Antibody replacements at a helical site on lactoylglutathione lyase

An arginine on a helix of lactoylglutathione lyase from Bacillota stands out in the site this antibody Fv covers. In the starting design, the light chain meets it with both a salt bridge and backbone hydrogen bonds. All structures and binding outcomes here are computed, and none has been tested by experiment.

Target sequence: MITGIHHVSMKCTAEEFPRVHAFYSELLGLPAEHEWNGGVMYRCGNCLIEIFNDQPGIREKGAVRHFAFCCDTVDETVKKLEEAGYECFVAPKEIILDSKPEVRARIAFVKGPVGEEIELFDEH

Starting antibody: VH: QVQLLQSGAELVRPGASVTLSCKASGYNFTVFLIHWVKQTPVRGLDWIGAFFPFDGSSASNQKVKGRAILTADKSSSTAYMELRSLTSEDSAVYYCTRDLFVGGSDVWGTGTTVTVSS VL: DVLMTQTPLSLPVSLGGQASISCRSSQSIDKDSFLTTLEWYLQKPGQSPKLLIYKISNRASGVPDRFSGSGSGTDFTLKISRVETEDLGVYYCFQNNDWRATFGGGTKLEIK

Modelled complex:
């Protein structure tokens, strides 16, 4: 039985890794829970962000468009990331997803250190 | 308050070595690069190298490769640059600075003057 | 290595006037690059360098809006409107690739 998502995995080069580490561990505050030669997993609740640092990732968009963090401080987080020089390409806003059941949220999108698209999502 | 506190002036002889220190406070020392920068009146600012305290990786420019050893002590949040085989051309002010990556080098040390004379 | 060529080497200006400093890189710098960026620093006499502009055009905290950075590809410009005495010093552009970086030769801003 599937019980959850264990991790989301991305790649970066060894040269890119310090930026990636600072972004996830310091700016997002996700502790480096598992470290090995060539990679790290950062803890985010019941899920992990896995980074391999051995080659560039694919930057073109495919069927996976973005991933979303649960975030109860969307506006503050966007401000912190923008002050650190990261792009917010969808400013904080309220949405209503016309689904069954309906979803109401405050959201934003930022671009991560290796071009990954990240949604911040505060579901009401 | 984020600060980088550098060691005091050094007077050394040609052929000797010197170790400069850069003590960081007010932030998580392990998550950002430290750059070392040389300044002379003739050349202005000249980048020496970078060090990543998290895993100890480093790089330096070709002019000082093999002579500059970049290290740190995580427990004291202190970065070090050892410069070996000194010549008069190494007489300079040396800065350390924190690199926020996208946000630039936002905090600089006050500099350490190294004088190489016989 | 990326070479950074700054012009002019010396820039005399009148108080309240405008200044424009050019920086040319030997390799293209993409504003959307996640590794390589272009920064501007000011060093006043007797002081450490101070960050003015990061990522080509973003002003650092506390930097007045009379400073602006622009450019793309290999050509970058720092503009200073309404020059004040506190703006005097040496300006450096800086190409930063984390593990390999290069300063320009500097531009001394001085009063006519």
């Amino acid at each position: 039985m599937i019980t959850g998502i264990h991790h989301v995995s991305m790649k970066c080069t060894a040269e890119e890794f310090p930026r990636v580490h600072a972004f996830y561990s310091e700016l997002l505050g996700l502790p480096a829970e598992h470290e090995w030669n060539g990679g790290v997993m950062y803890r985010c609740g019941n899920c992990l962000i896995e980074i391999f640092n051995d080659q560039p990732g694919i930057r073109e968009k495919g069927a996976v468009r973005h991933f979303a963090f649960c975030c109860d401080t969307v506006d503050e987080t966007v401000k912190k990331l923008e002050e650190a020089g990261y792009e917010c390409f969808v400013a904080p806003k309220e949405i209503i997803l016309d689904s069954k059941p309906e979803v109401r949220a405050r959201i934003a999108f930022v671009k991560g250190p290796v071009g990954e698209e990240i949604e911040l999502f505060d579901e009401h | 308050q984020v600060q980088l506190l550098q060691s005091g002036a050094e007077l050394v002889r040609p052929g000797a070595s010197v170790t400069l220190s850069c003590k960081a406070s007010g932030y998580n020392f392990t998550v950002f690069l430290i750059h070392w920068v040389k300044q002379t009146p003739v050349r202005g600012l000249d980048w020496i190298g970078a060090f990543f305290p998290f895993d100890g990786s480093s790089a330096s420019n070709q002019k000082v490769k093999g002579r500059a050893i970049l290290t740190a002590d995580k427990s004291s949040s202190t970065a070090y640059m050892e410069l070996r085989s000194l010549t008069s051309e190494d007489s300079a002010v040396y800065y350390c600075t924190r690199d926020l990556f996208v946000g630039g080098s936002d905090v600089w040390g006050t500099g350490t003057t190294v004088t190489v004379s016989s | 290595d990326v070479l950074m060529t700054q012009t002019p080497l010396s820039l005399p200006v009148s108080l309240g006037g405008q200044a424009s400093i050019s920086c040319r890189s030997s390799q293209s710098i993409d504003k959307d690059s996640f590794l390589t960026t272009l920064e501007w620093y000011l060093q006043k006499p007797g002081q450490s360098p101070k960050l003015l502009i990061y990522k080509i055009s973003n002003r650092a905290s506390g930097v007045p809006d009379r400073f602006s950075g622009s450019g793309s590809g290999t050509d970058f410009t720092l503009k200073i409107s309404r020059v004040e005495t506190e703006d005097l010093g040496v300006y450096y552009c800086f190409q930063n690739n984390d593990w390999r970086a290069t300063f320009g030769g500097g531009t001394k801003l001085e009063i006519k």

Numbering runs sequentially along each chain, which makes that arginine Arg19. Antibody residues are marked heavy or light, and all others belong to the target. Each variant is made from and compared with the parent, the best design so far.

What happens with light D98P, which replaces the CDR-L3 aspartate that forms a salt bridge with Arg19? Computed binding is about level, and the parent stays. The proline has no steady target contact, while light Phe34 trades packing on Lys111 for Arg59. The salt bridge seems dispensable in this setting, or else its loss is offset.

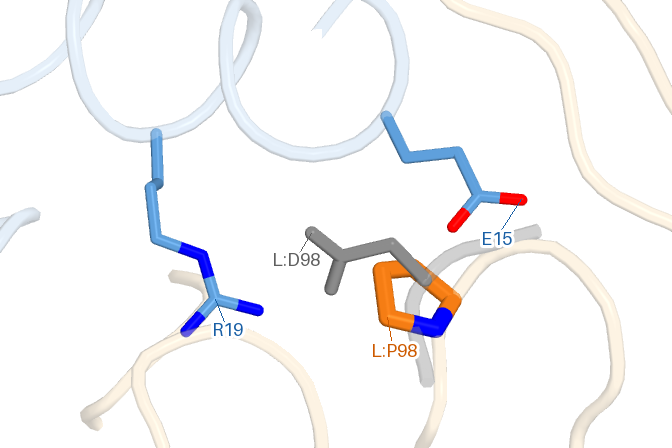
Light D98P beside target Glu15 and Arg19, with the old side chain in gray, the new one in orange and target residues in blue. Each close-up shows one of several predicted models, with close polar atoms joined by dashes; some don't hold up in repeat predictions, and the text doesn't count them.

How does light F34I fare, given that this CDR-L1 phenylalanine lies against Lys111, Pro113 and Gly115 and hydrogen-bonds to Arg19 through its backbone? Predicted affinity hardly moves, so the replacement is not kept. Isoleucine preserves the backbone bond and rests on Val114 instead, suggesting that this target loop accepts more than one hydrophobic shape.

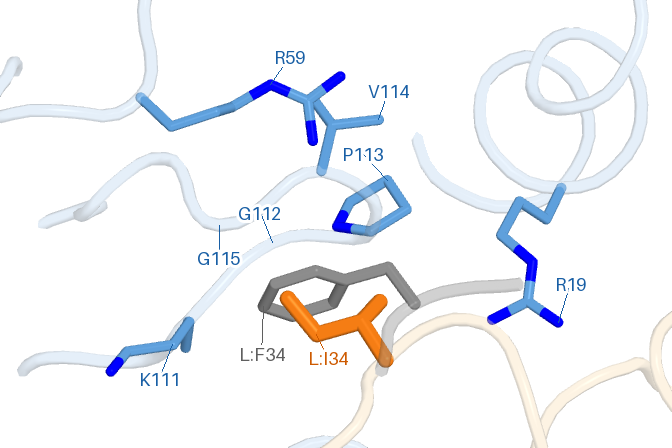
Light F34I with target Arg19, Arg59 and the stretch from Lys111 to Gly115.

What comes of heavy S105L, at a CDR-H3 serine with no lasting contact with the target? Computed binding goes up, and this variant becomes the parent. Leucine makes no steady contact either. Elsewhere, light Phe34 gains Arg59 and heavy Val31 loses His21. These contacts do not explain the gain, though an effect on the loop's shape is possible.

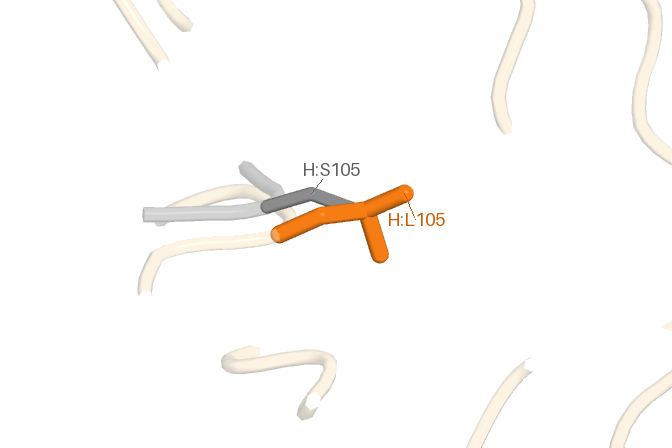
Heavy S105L, with no target residue near enough to be drawn.

What does light W99R do, where the CDR-L3 tryptophan sits against Glu15 and Pro18 and hydrogen-bonds to the Glu15 backbone? Predicted affinity falls sharply, and tryptophan stays. Arginine keeps only the Pro18 contact, while light Phe34 loses Arg59 and Val114 and light Leu35 loses its packing on Arg19. A positive charge might look suitable near a glutamate, but the site probably depends on the broad, rigid indole ring and its hydrogen-bond donor.

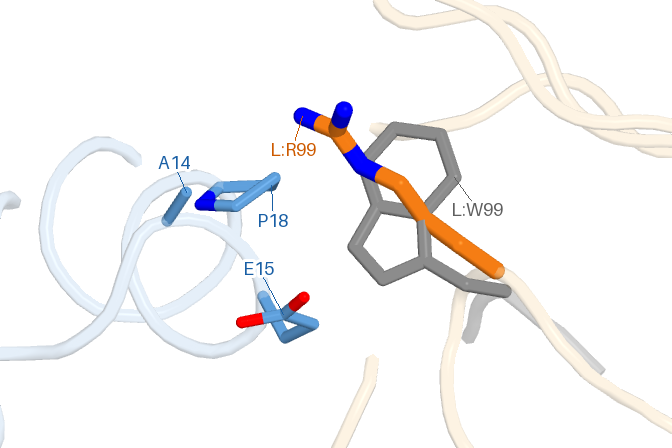
Light W99R with target Ala14, Glu15 and Pro18.

Does heavy D55N, at a CDR-H2 aspartate that only grazes Phe17, change the prediction? The variant is about equal by the score and is set aside. Asparagine brushes Phe17 just as lightly, so the negative charge appears to matter little at this edge.

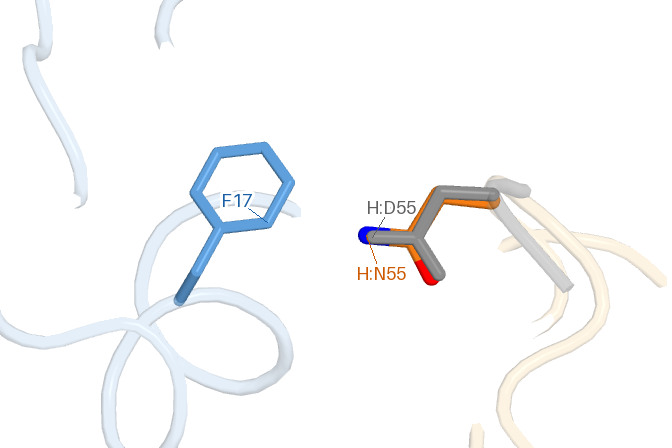
Heavy D55N beside target Phe17.

How does light D98P, again removing the salt bridge to Arg19, behave in a parent carrying heavy Leu105? Computed binding goes down, and the aspartate remains. Proline has no steady partner. Heavy Val31 regains His21, but light Tyr54 and light Lys55 lose their hydrogen bonds to the backbones of Glu83 and Gly85, respectively. The cost may come from a small shift across the interface as well as from the missing salt bridge.

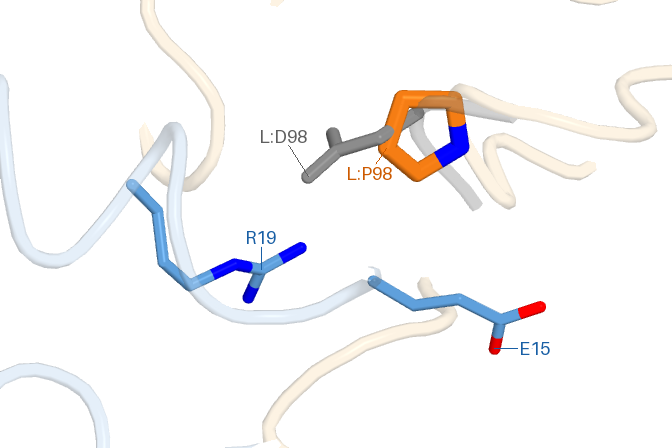
Light D98P with target Glu15 and Arg19.

What follows from heavy G104Q, which adds a side chain at a CDR-H3 glycine that has no consistent target contact? Predicted affinity rises, and the replacement joins heavy S105L in the parent. Glutamine itself only skims Ala84, but heavy Phe101 moves its packing from Pro18 and Arg19 to Glu26, Leu27 and Ala84. Replacing a flexible glycine plausibly favors a loop shape that seats this ring between the target's helices.

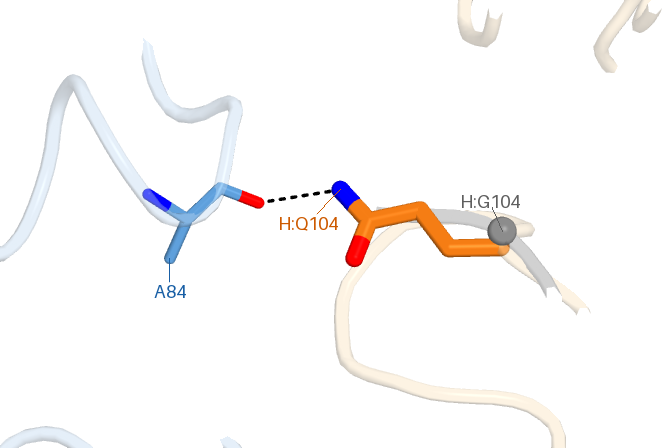
Heavy G104Q beside target Ala84.

What is the effect of heavy F54Y, which adds a hydroxyl to the CDR-H2 ring lying on Phe17, His21, Glu35 and Val40? Computed binding is essentially unchanged, and the parent keeps phenylalanine. Tyrosine contacts Phe17, His21 and Glu35 and hydrogen-bonds to Glu35, but no longer packs against Val40. Light Lys55 also gains packing on Gly85. The new bond may merely repay the cost of taking polar groups out of water.

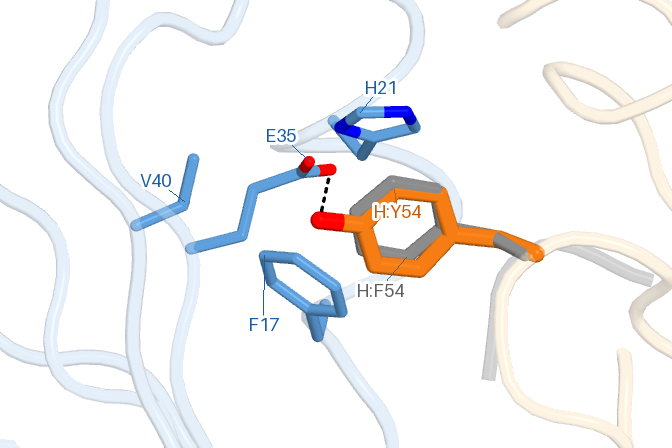
Heavy F54Y with target Phe17, His21, Glu35 and Val40.

How about light T37S, which trims a methyl group from a CDR-L1 threonine in faint contact with Arg19? This variant is far inferior by the score and is dropped. Serine has no steady target contact, and light Leu35 comes away from Glu15. Such small contact changes hardly account for the loss. Threonine's branched side chain may support the loop's shape near Arg19.

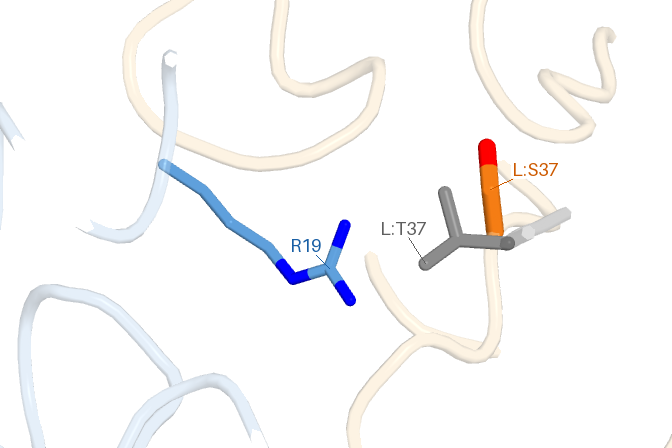
Light T37S beside target Arg19.

What happens when heavy F54L puts an aliphatic side chain in place of the ring covering Phe17, His21, Glu35 and Val40? Predicted affinity falls steeply, leaving the parent in place. Leucine reaches only His21, and light Phe34 loses Lys111. Since tyrosine is tolerated here, the patch seems to need the reach and flat face of an aromatic ring.

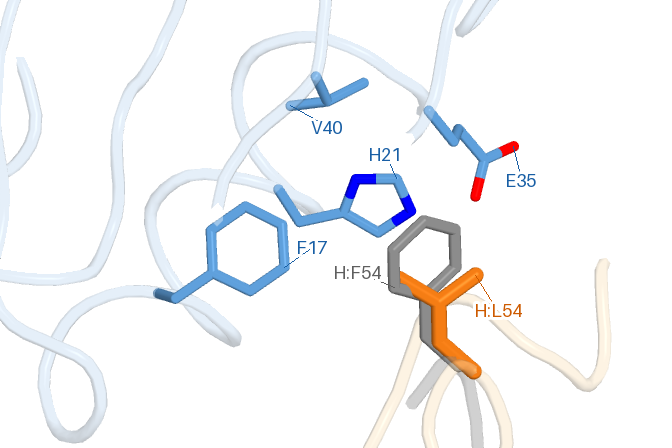
Heavy F54L with target Phe17, His21, Glu35 and Val40.

Where does light W99H lead, with a smaller ring replacing the tryptophan that covers Glu15 and Pro18 and bonds to the Glu15 backbone? Computed binding goes down a long way, and the variant is discarded. Histidine makes only glancing contact with those residues and lacks the hydrogen bond, while light Phe34 loses Lys111. Taken with the arginine result, this suggests that a donor is not enough without tryptophan's size and geometry.

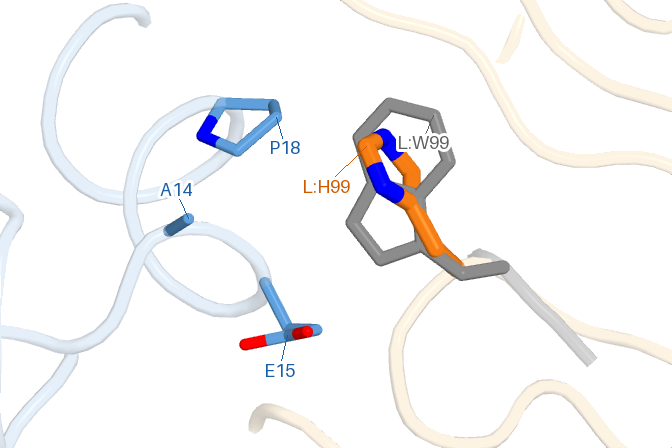
Light W99H with target Ala14, Glu15 and Pro18.

What does light D98P do with both heavy Gln104 and heavy Leu105 present, where the aspartate packs against Arg19 and forms a salt bridge with it? The variant is superior by the score and becomes the parent. Proline only grazes Arg19, but heavy Asp99 now forms a salt bridge with that arginine. Heavy Phe101 adds a backbone hydrogen bond to Arg19 and packing on Tyr86. Light Phe34 gives up its own bond to Arg19, along with contacts to Lys111 and Gly112.

The arginine thus gains heavy-chain partners in place of light-chain ones. This parent differs only by heavy G104Q from the one in which proline lowers computed binding, so the glutamine probably prepares CDR-H3 to receive Arg19.

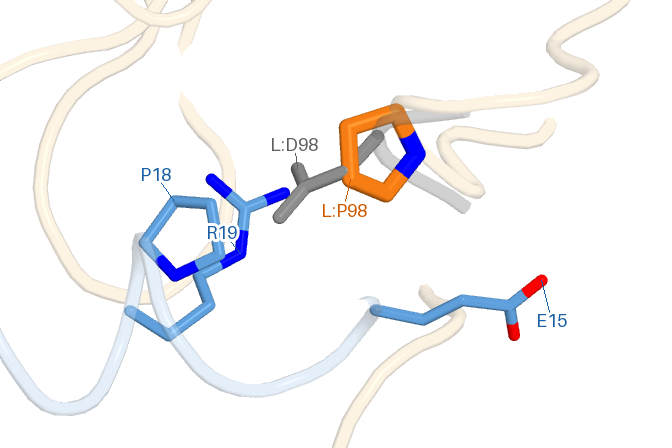
Light D98P with target Glu15, Pro18 and Arg19.

How does heavy F101L fare, when this CDR-H3 phenylalanine contacts Ala22, Glu26, Leu27, Ala84 and Tyr86 and its backbone bonds to Arg19? Predicted affinity falls, so phenylalanine is retained. Leucine keeps the backbone bond and the contacts with Ala22, Leu27 and Ala84, but misses Glu26 and Tyr86. Light Leu35 picks up Glu16. The smaller side chain likely fills the space between the helices less completely.

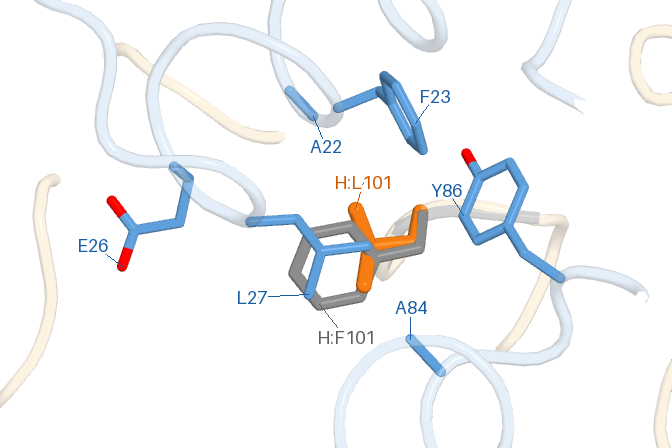
Heavy F101L with target Ala22, Phe23, Glu26, Leu27, Ala84 and Tyr86.

What results from heavy V31E, at a CDR-H1 valine resting on Ala22 and Glu26? Computed binding goes down markedly, and the parent stands. The glutamate finds no steady contact, and the antibody is modeled in a different pose. Repulsion from Glu26 and the loss of nonpolar packing are plausible causes, although the changed pose makes a local explanation uncertain.

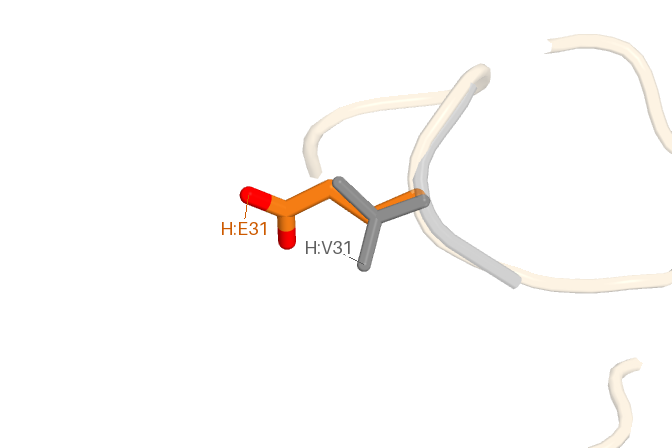
Heavy V31E, with the old binder laid onto the new pose and no target residue near enough to be drawn.

The best design overall carries heavy G104Q + heavy S105L + light D98P. Its predicted affinity is far above that of the starting antibody, and its interface is modeled with confidence.

Final antibody: VH: QVQLLQSGAELVRPGASVTLSCKASGYNFTVFLIHWVKQTPVRGLDWIGAFFPFDGSSASNQKVKGRAILTADKSSSTAYMELRSLTSEDSAVYYCTRDLFVGQLDVWGTGTTVTVSS VL: DVLMTQTPLSLPVSLGGQASISCRSSQSIDKDSFLTTLEWYLQKPGQSPKLLIYKISNRASGVPDRFSGSGSGTDFTLKISRVETEDLGVYYCFQNNPWRATFGGGTKLEIK

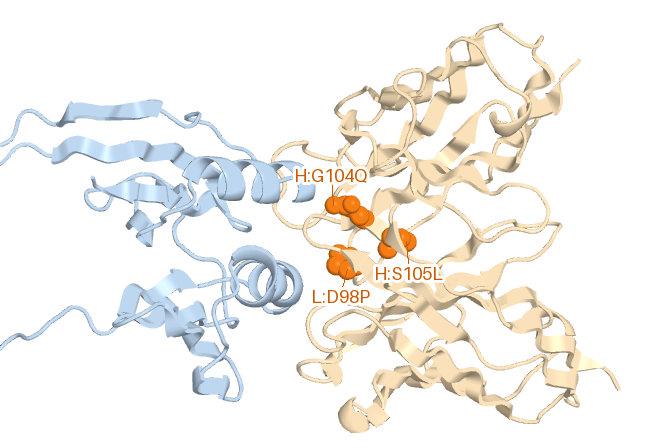
The whole final complex, with the target in pale blue, the antibody in pale orange and the side chains that differ from the start as orange spheres.

For this target, the predictions favor large aromatic side chains along the helix bearing Arg19: tryptophan at light 99 against Glu15 and Pro18, phenylalanine or tyrosine at heavy 54 against Phe17 and His21, and phenylalanine at heavy 101 spanning Ala22 to Tyr86. Light 34 appears more forgiving, accepting isoleucine in the starting design. In the favored arrangement, Arg19 is held by heavy Asp99, the heavy Phe101 backbone and light Asn96. Glutamine at heavy 104, which ends up hydrogen-bonded to the Ala84 backbone, and leucine at heavy 105 seem to help mainly by shaping CDR-H3. Proline at light 98 is favored only in the parent that has both.

The predictions argue against leucine at heavy 54 or heavy 101, arginine or histidine at light 99, and glutamate in place of the valine facing Glu26 at heavy 31. They also favor keeping threonine over serine at light 37, however little it touches the target.